Side-chain swaps in a minibinder against a cupin

A glutamate at the end of a loop, flanked by a valine and a short strand, marks this site on a cupin from Candidatus Daviesbacteria. Facing it is a helical minibinder of 82 residues. All structures and binding outcomes here are computational estimates, and none has been measured.

Target sequence: MKYSSLKDIVETGVSHNPEIKKKVLIANGQVPHLTQLAKTILAAGQVAGSHIHQDMYEIFLAENGTGEIIVNDNKYSLIPGACVTIDPGEKHEITNTGKNDLVLTIIGMNLHG

Starting binder: SSEILQMLAEQMNNAVTQWNIDIANGANPRRAYRRFMRIARRIIRGVKRAIREGIDPRRARRLLRIFQRFVRQARAVLKRLQ

Predicted starting complex, target first:
Amino acid sequence: MKYSSLKDIVETGVSHNPEIKKKVLIANGQVPHLTQLAKTILAAGQVAGSHIHQDMYEIFLAENGTGEIIVNDNKYSLIPGACVTIDPGEKHEITNTGKNDLVLTIIGMNLHG
Amino acid sequence: SSEILQMLAEQMNNAVTQWNIDIANGANPRRAYRRFMRIARRIIRGVKRAIREGIDPRRARRLLRIFQRFVRQARAVLKRLQ
């Protein structure tokens, strides 16, 4: 059994933009098949730059705010309740297009398990 | 220059990740904090050295602020769990 709470999680930076706040609730290697369960907060105008993951699925669930995600050059809205699954090899980039924080839940899953 | 700062950022992310894992697994908060702070202090000294030596000082100062925020968060967690 493991227990954690967001208030007790020390944030990390994302690897390409350490100013973007990320709190990893479950890290890679802690629960089988799960590469992460995390919360990310993008301030107004912040961009989580273009990424490709060859070896996992990523799921983004928008909790608060307004943003956009570009997946393979196609644009999709990120408003509360929007859920986007990124397949392995898909290029993606997230932008906060609103005035308030864009709050996302991130789930990463191994390609094989 | 930027390679040194990138390495220090990765080391700090690893230290924070290990702190979060230790707390989630029920480690003694005081021992987990001491382990984290030993590593974090070394990394912060490395960033301060980069600033003194003029190695990408704008990025280094930005990283210093971020890393000091991580340390403050870990200390706040320690106080809540004691």
């Amino acid at each position: 059994m493991k227990y954690s709470s967001l208030k007790d999680i020390v944030e990390t930076g994302v690897s390409h933009n350490p100013e973007i706040k990320k709190k990893v609730l479950i890290a890679n290697g802690q629960v089988p098949h799960l590469t992460q369960l995390a919360k990310t907060i993008l301030a107004a105008g912040q961009v989580a730059g273009s990424h490709i993951h060859q070896d996992m699925y990523e799921i983004f669930l928008a909790e608060n705010g307004t943003g956009e995600i570009i997946v393979n050059d196609n644009k999709y809205s990120l408003i509360p309740g929007a859920c986007v699954t990124i397949d392995p090899g898909e290029k993606h980039e997230i932008t906060n297009t609103g005035k308030n924080d864009l709050v996302l839940t991130i789930i990463g899953m191994n390609l094989h398990g | 220059s930027s390679e040194i700062l990138q390495m220090l950022a990765e080391q700090m992310n690893n230290a924070v990740t290990q702190w979060n894992i230790d707390i989630a697994n029920g480690a003694n908060p005081r021992r987990a904090y001491r382990r984290f702070m030993r590593i974090a202090r070394r990394i912060i000294r490395g960033v301060k050295r980069a600033i003194r030596e003029g190695i990408d000082p704008r990025r280094a100062r930005r990283l210093l602020r971020i890393f000091q925020r991580f340390v403050r968060q870990a200390r706040a967690v320690l106080k809540r769990l004691q």

The binder lays helices 1 and 3 along target residues K7 to G13, and helix 3 also reaches target P18 and E19. Swaps are always in the binder. Each variant is compared with the parent sequence, meaning the best design so far.

1. Q: Binder V16 rests on target V10 and T12, N20 hydrogen-bonds to the target's V10 backbone, and R62 forms a salt bridge with target E19. What follows from V to H at position 16, N to R at 20 and R to P at 62? A: The predicted effect is negative, and no reliable complex emerges. Proline may disrupt helix 3, but any of the swaps could be responsible.

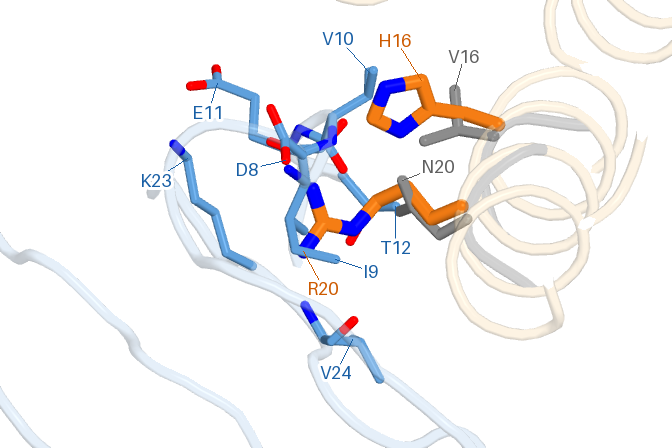
N to R at 20 and V to H at 16, overlaid on the earlier pose near target I9, V10 and T12, with old side chains gray, new ones orange and target residues blue. In every panel, a dashed line is a polar contact in that particular model; a bond that most other predictions lack is treated as absent in the text.

2. Q: T17, in helix 1, only grazes target T12 and A27. How does T to I at position 17 fare? A: It is disfavored by the calculation, and its placement is uncertain. Such marginal contacts do not explain why.

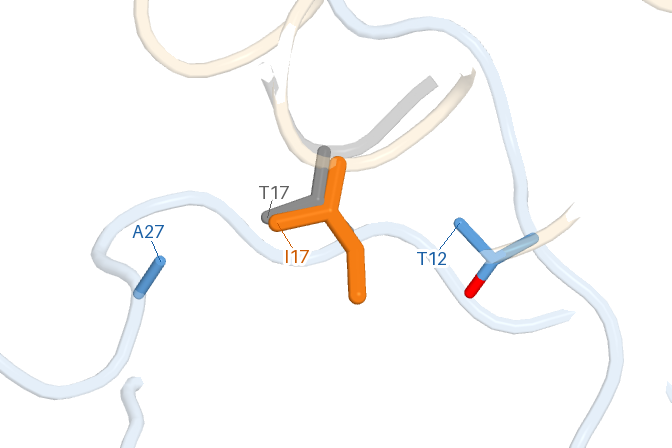
T to I at 17, overlaid on the earlier pose beside target T12 and A27.

3. Q: In helix 3, R62 and R69 pair with target E19 and E11, while A74 brushes target V10. What about R to H at position 62, R to Q at 69 and A to I at 74? A: The set is predicted to impair binding and yields no dependable pose. Removing positive charge opposite the glutamates is a plausible cause.

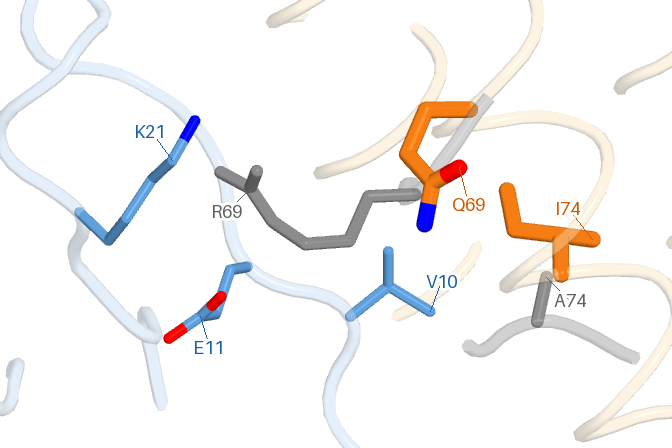
R to Q at 69 and A to I at 74, with target V10, E11 and K21.

4. Q: Along helix 3, R62 pairs with target E19, F70 lies against target E11 and T12, and V77 meets target D8. What do R to Y at position 62, F to H at 70 and V to H at 77 do? A: They are expected to reduce affinity, and the binding mode is unresolved. The lost salt bridge may again contribute.

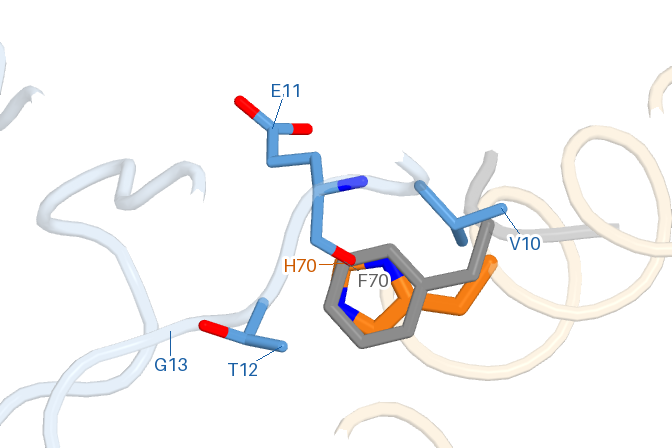
F to H at 70, with target V10 through G13.

5. Q: The F70 ring sits on target E11 and T12. What happens with F to R at position 70? A: The swap is strongly favored by the calculation and gives the new parent sequence. R70 lies along target V10, E11 and T12 and hydrogen-bonds to the backbones of E11 and P18. Binder N13 also settles on target T12, and N25 bonds to target Q30. Arginine probably suits this spot because it combines a packing surface with hydrogen-bond donors, which phenylalanine lacks.

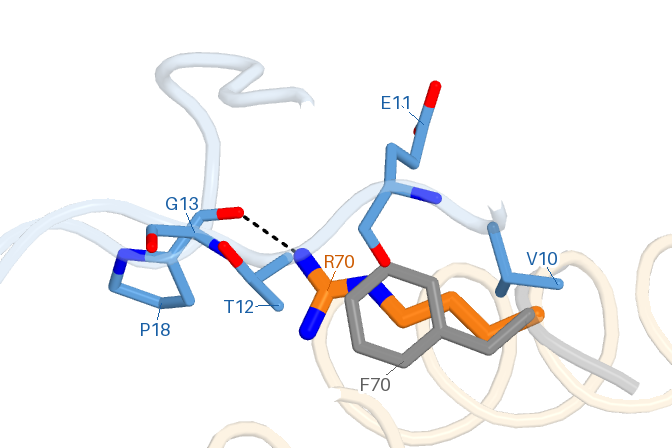
F to R at 70, with target V10, E11, T12 and P18.

6. Q: A9 skims target P18, T17 skims target T12 and A27, and R70 bonds to the target backbone. How do A to F at position 9, T to I at 17 and R to Q at 70 compare? A: Predicted binding is essentially unchanged, so the parent sequence stays. Q70 keeps the bond to target E11 but loses that to P18. F9 covers target G13, V14 and P18, and I17 meets target T12, which may compensate.

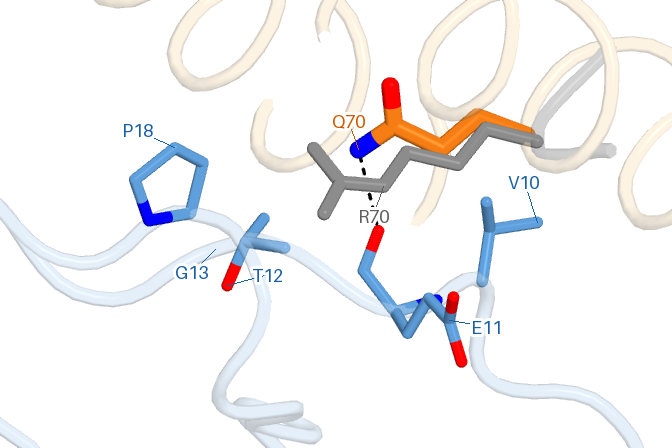
R to Q at 70, with target V10, E11, T12 and P18.

7. Q: N20, in helix 1, touches target I9 and bonds to the V10 backbone. What of N to W at position 20? A: Affinity is expected to fall sharply, and no credible pose remains. The bulky ring probably cannot fit where the small amide makes its bond.

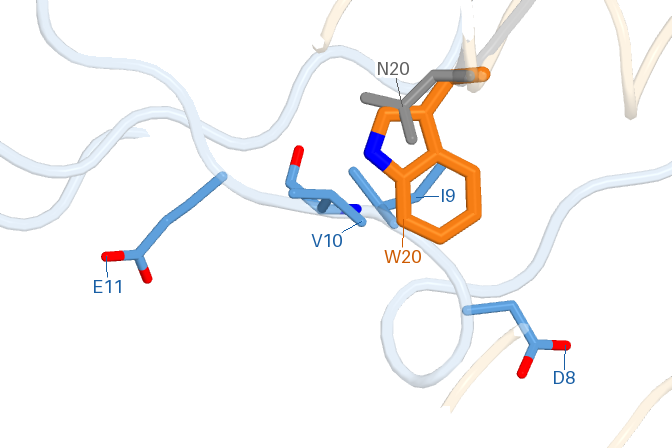
N to W at 20, overlaid on the earlier pose near target D8 through E11.

8. Q: R70 spans the backbones of target E11 and P18. What does R to S at position 70 do? A: It is predicted to impair binding. S70 still bonds to the target's E11 backbone, but the packing and the P18 bond vanish, and binder I66 leaves target E19. Serine seems too short.

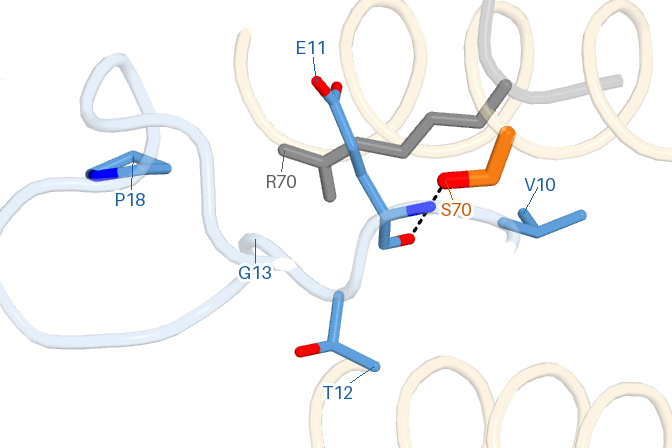
S in place of R at 70, with target V10, E11, T12 and P18.

9. Q: In helix 1, N13 bonds to the target's G13 backbone, W19 rests on target V10, and A24 lightly touches target K2, Y3 and S4. What comes of N to H at position 13, W to Y at 19 and A to D at 24? A: The predicted effect is strongly negative, with no trustworthy complex. Histidine might spoil the backbone bond, or aspartate might crowd the target's N-terminus, but neither is tested alone.

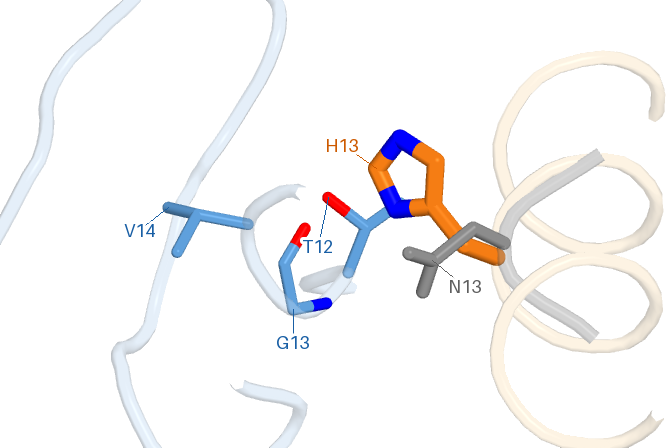
N to H at 13, overlaid on the earlier pose beside target T12, G13 and V14.

10. Q: Q6 lies on target H16, T17 grazes target T12 and A27, and R70 bonds to target E11 and P18. How do Q to H at position 6, T to Y at 17 and R to Y at 70 fare? A: The calculation disfavors them. Y17 reaches target T12 and V24, but H6 largely slips off target H16, and Y70 trades arginine's backbone bonds for one to target G13. The losses apparently outweigh the gains.

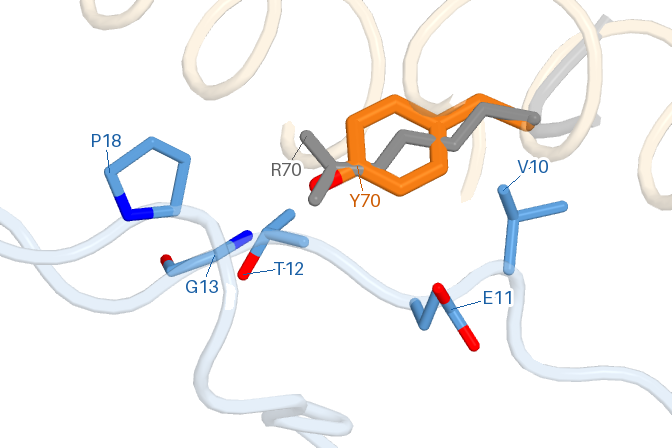
R to Y at 70, with target E11, T12, G13 and P18.

11. Q: R62 packs and pairs with target E19. What results from R to M at position 62? A: The swap is predicted to impair binding severely, leaving no convincing pose. Methionine is long but neutral, which suggests that the charge matters.

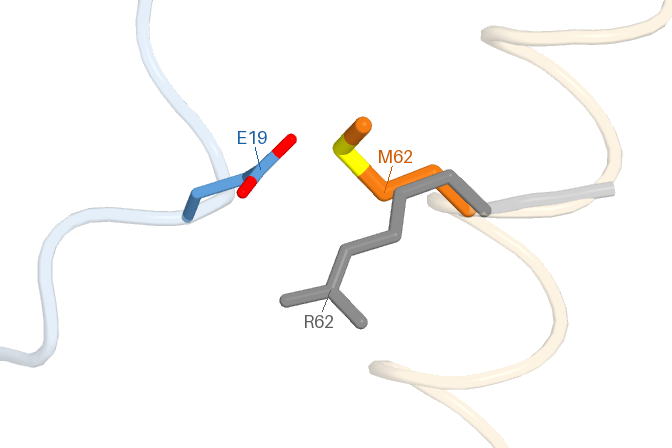
R to M at 62, overlaid on the earlier pose opposite target E19.

12. Q: V16 touches target V10 and T12, W19 touches target V10, and N28, in a loop, makes no lasting contact. What about V to I at position 16, W to F at 19 and N to D at 28? A: The set is expected to enhance affinity and becomes the parent sequence. I16 adds contact with target E11, F19 stays on target V10, and D28 remains free. Binder R70 exchanges its backbone bond to target E11 for a salt bridge, and R80 packs against target K7. A snugger fit around V10 may help, though no swap can be credited alone.

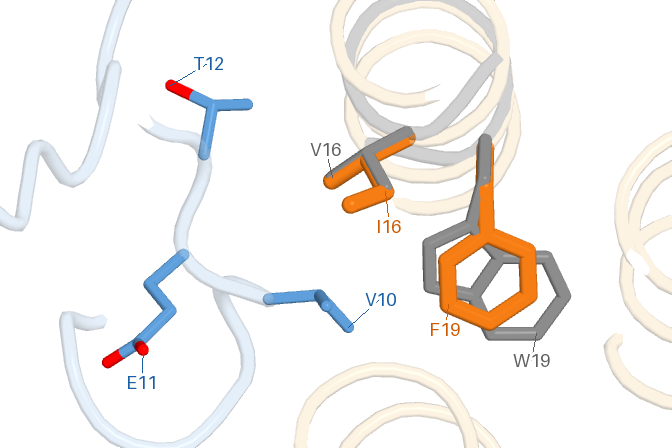
V to I at 16 and W to F at 19, with target V10, E11 and T12.

13. Q: R70 now pairs with target E11 and bonds to the T12 and P18 backbones. What does R to K at position 70 do? A: The predicted effect is negative. K70 merely rests on target E11, without the salt bridge or backbone bonds. Charge alone seems insufficient, as lysine lacks arginine's broad, forked tip.

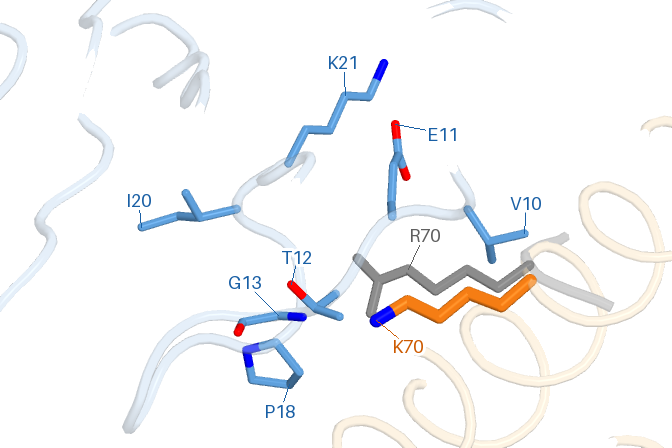
R to K at 70, with target E11, T12, P18 and K21.

14. Q: I16 covers target V10 to T12, L63 rests on target P18, and Q73 bonds to target E11. What follows from I to Y at position 16, L to F at 63 and Q to G at 73? A: The variant is heavily disfavored by the calculation and cannot be placed reliably. The rings may crowd the interface, and glycine may loosen helix 3.

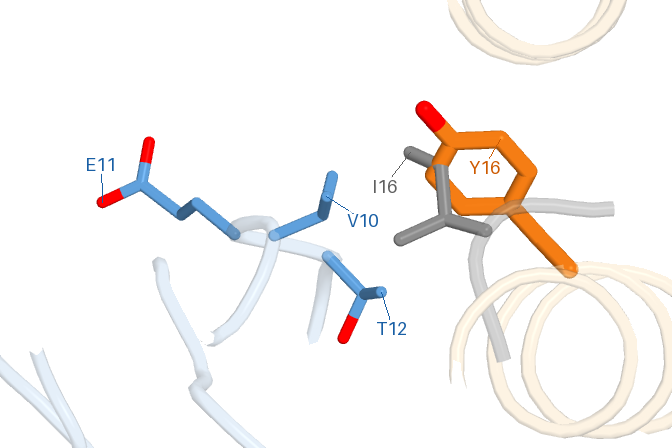
I to Y at 16, with target V10, E11 and T12.

15. Q: Q73 packs on target V10 and E11 and bonds to both the backbone and side chain of E11. How does Q to A at position 73 fare? A: The predicted effect is about neutral, and the parent sequence is kept. A73 only brushes target V10, and binder R70 loses its bond to target T12. Glutamine's bonds may barely repay the cost of shedding water.

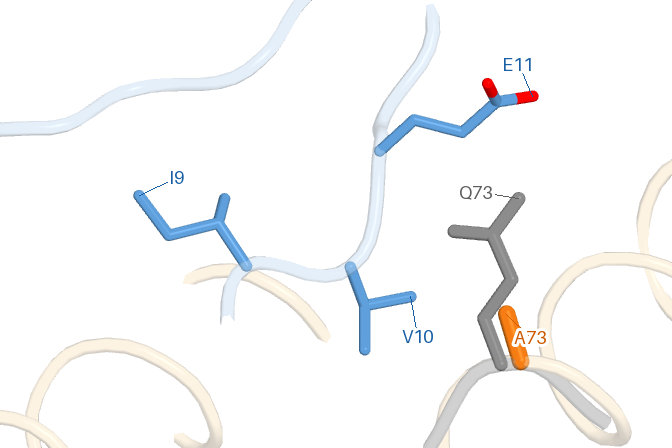
Q to A at 73, with target I9, V10 and E11.

16. Q: T17 grazes target T12 and A27, while P29 in helix 2 and V71 in helix 3 have no lasting target contact. What do T to I at position 17, P to V at 29 and V to A at 71 do? A: Together they are predicted to improve binding and are carried forward. Their own contacts hardly change, but binder A24 gains a backbone-to-backbone bond with target Y3 and L81 meets target D8, while N20 packs less on target V10. The helices may sit differently. Since I17 alone was disfavored earlier, its share is unclear.

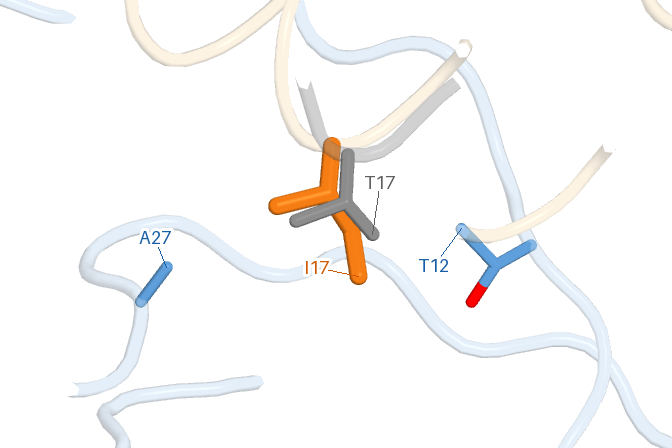
T to I at 17, with target T12 and A27.

17. Q: R69 now sits near the similarly charged target K21. What about R to K at position 69? A: Expected affinity holds about level, and the swap is not adopted. K69 is also close to target K21, so any repulsion presumably persists.

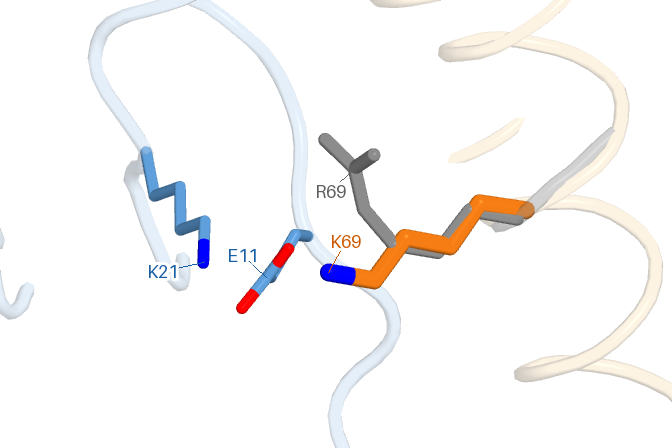
R to K at 69, with target E11 and K21.

18. Q: The backbone of A24, in helix 1, bonds to that of target Y3. What happens with A to G at position 24? A: The swap is expected to reduce affinity greatly, and no well-defined complex forms. Glycine could make the same bond, so its flexibility may be unsettling the helix.

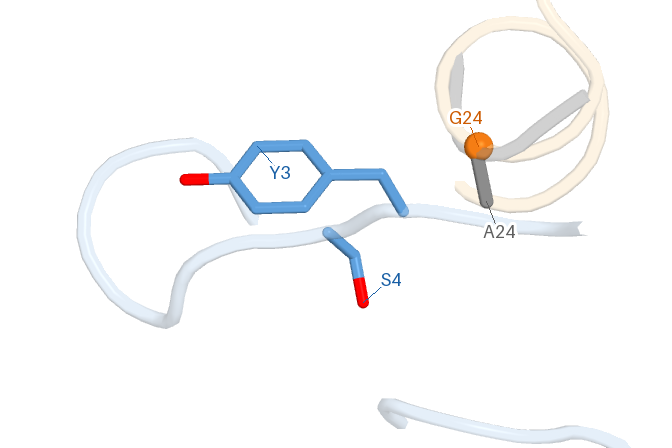
A to G at 24, overlaid on the earlier pose beside target Y3 and S4.

The best design is variant 16, which accumulates the swaps of variants 5, 12 and 16. It has a confidently modelled interface and is predicted to bind far better than the start.

Final binder: SSEILQMLAEQMNNAIIQFNIDIANGADVRRAYRRFMRIARRIIRGVKRAIREGIDPRRARRLLRIFQRRARQARAVLKRLQ

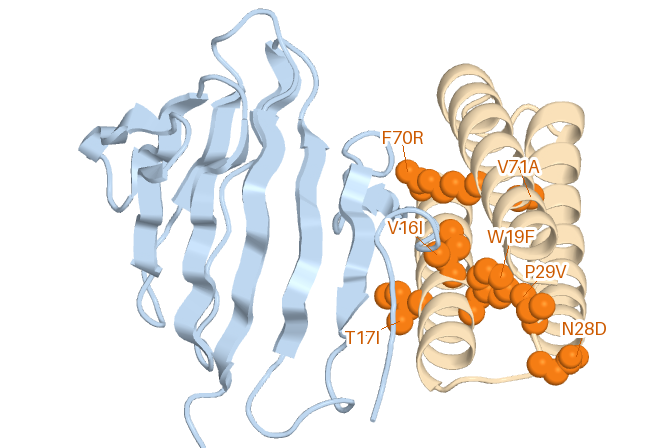
The final complex, with the target pale blue, the binder pale orange and side chains that differ from the start as orange spheres.

Against this target, the predictions favor side chains that reach its backbone and its glutamates. The clearest preferences are arginine at binder position 70, bridging the target's E11–T12 stretch and P18, and arginine at 62, opposite target E19. Asparagine at 20 suits the target's V10 backbone, and alanine at 24 suits the approach to target Y3. With less direct support, they favor asparagine at 13 beside target G13, and isoleucine at 16 with phenylalanine at 19 over target V10. Position 73 tolerates alanine, and 69 tolerates lysine. The calculations argue against a neutral residue at 62, a bulky one at 20, glycine at 24, and serine or lysine at 70.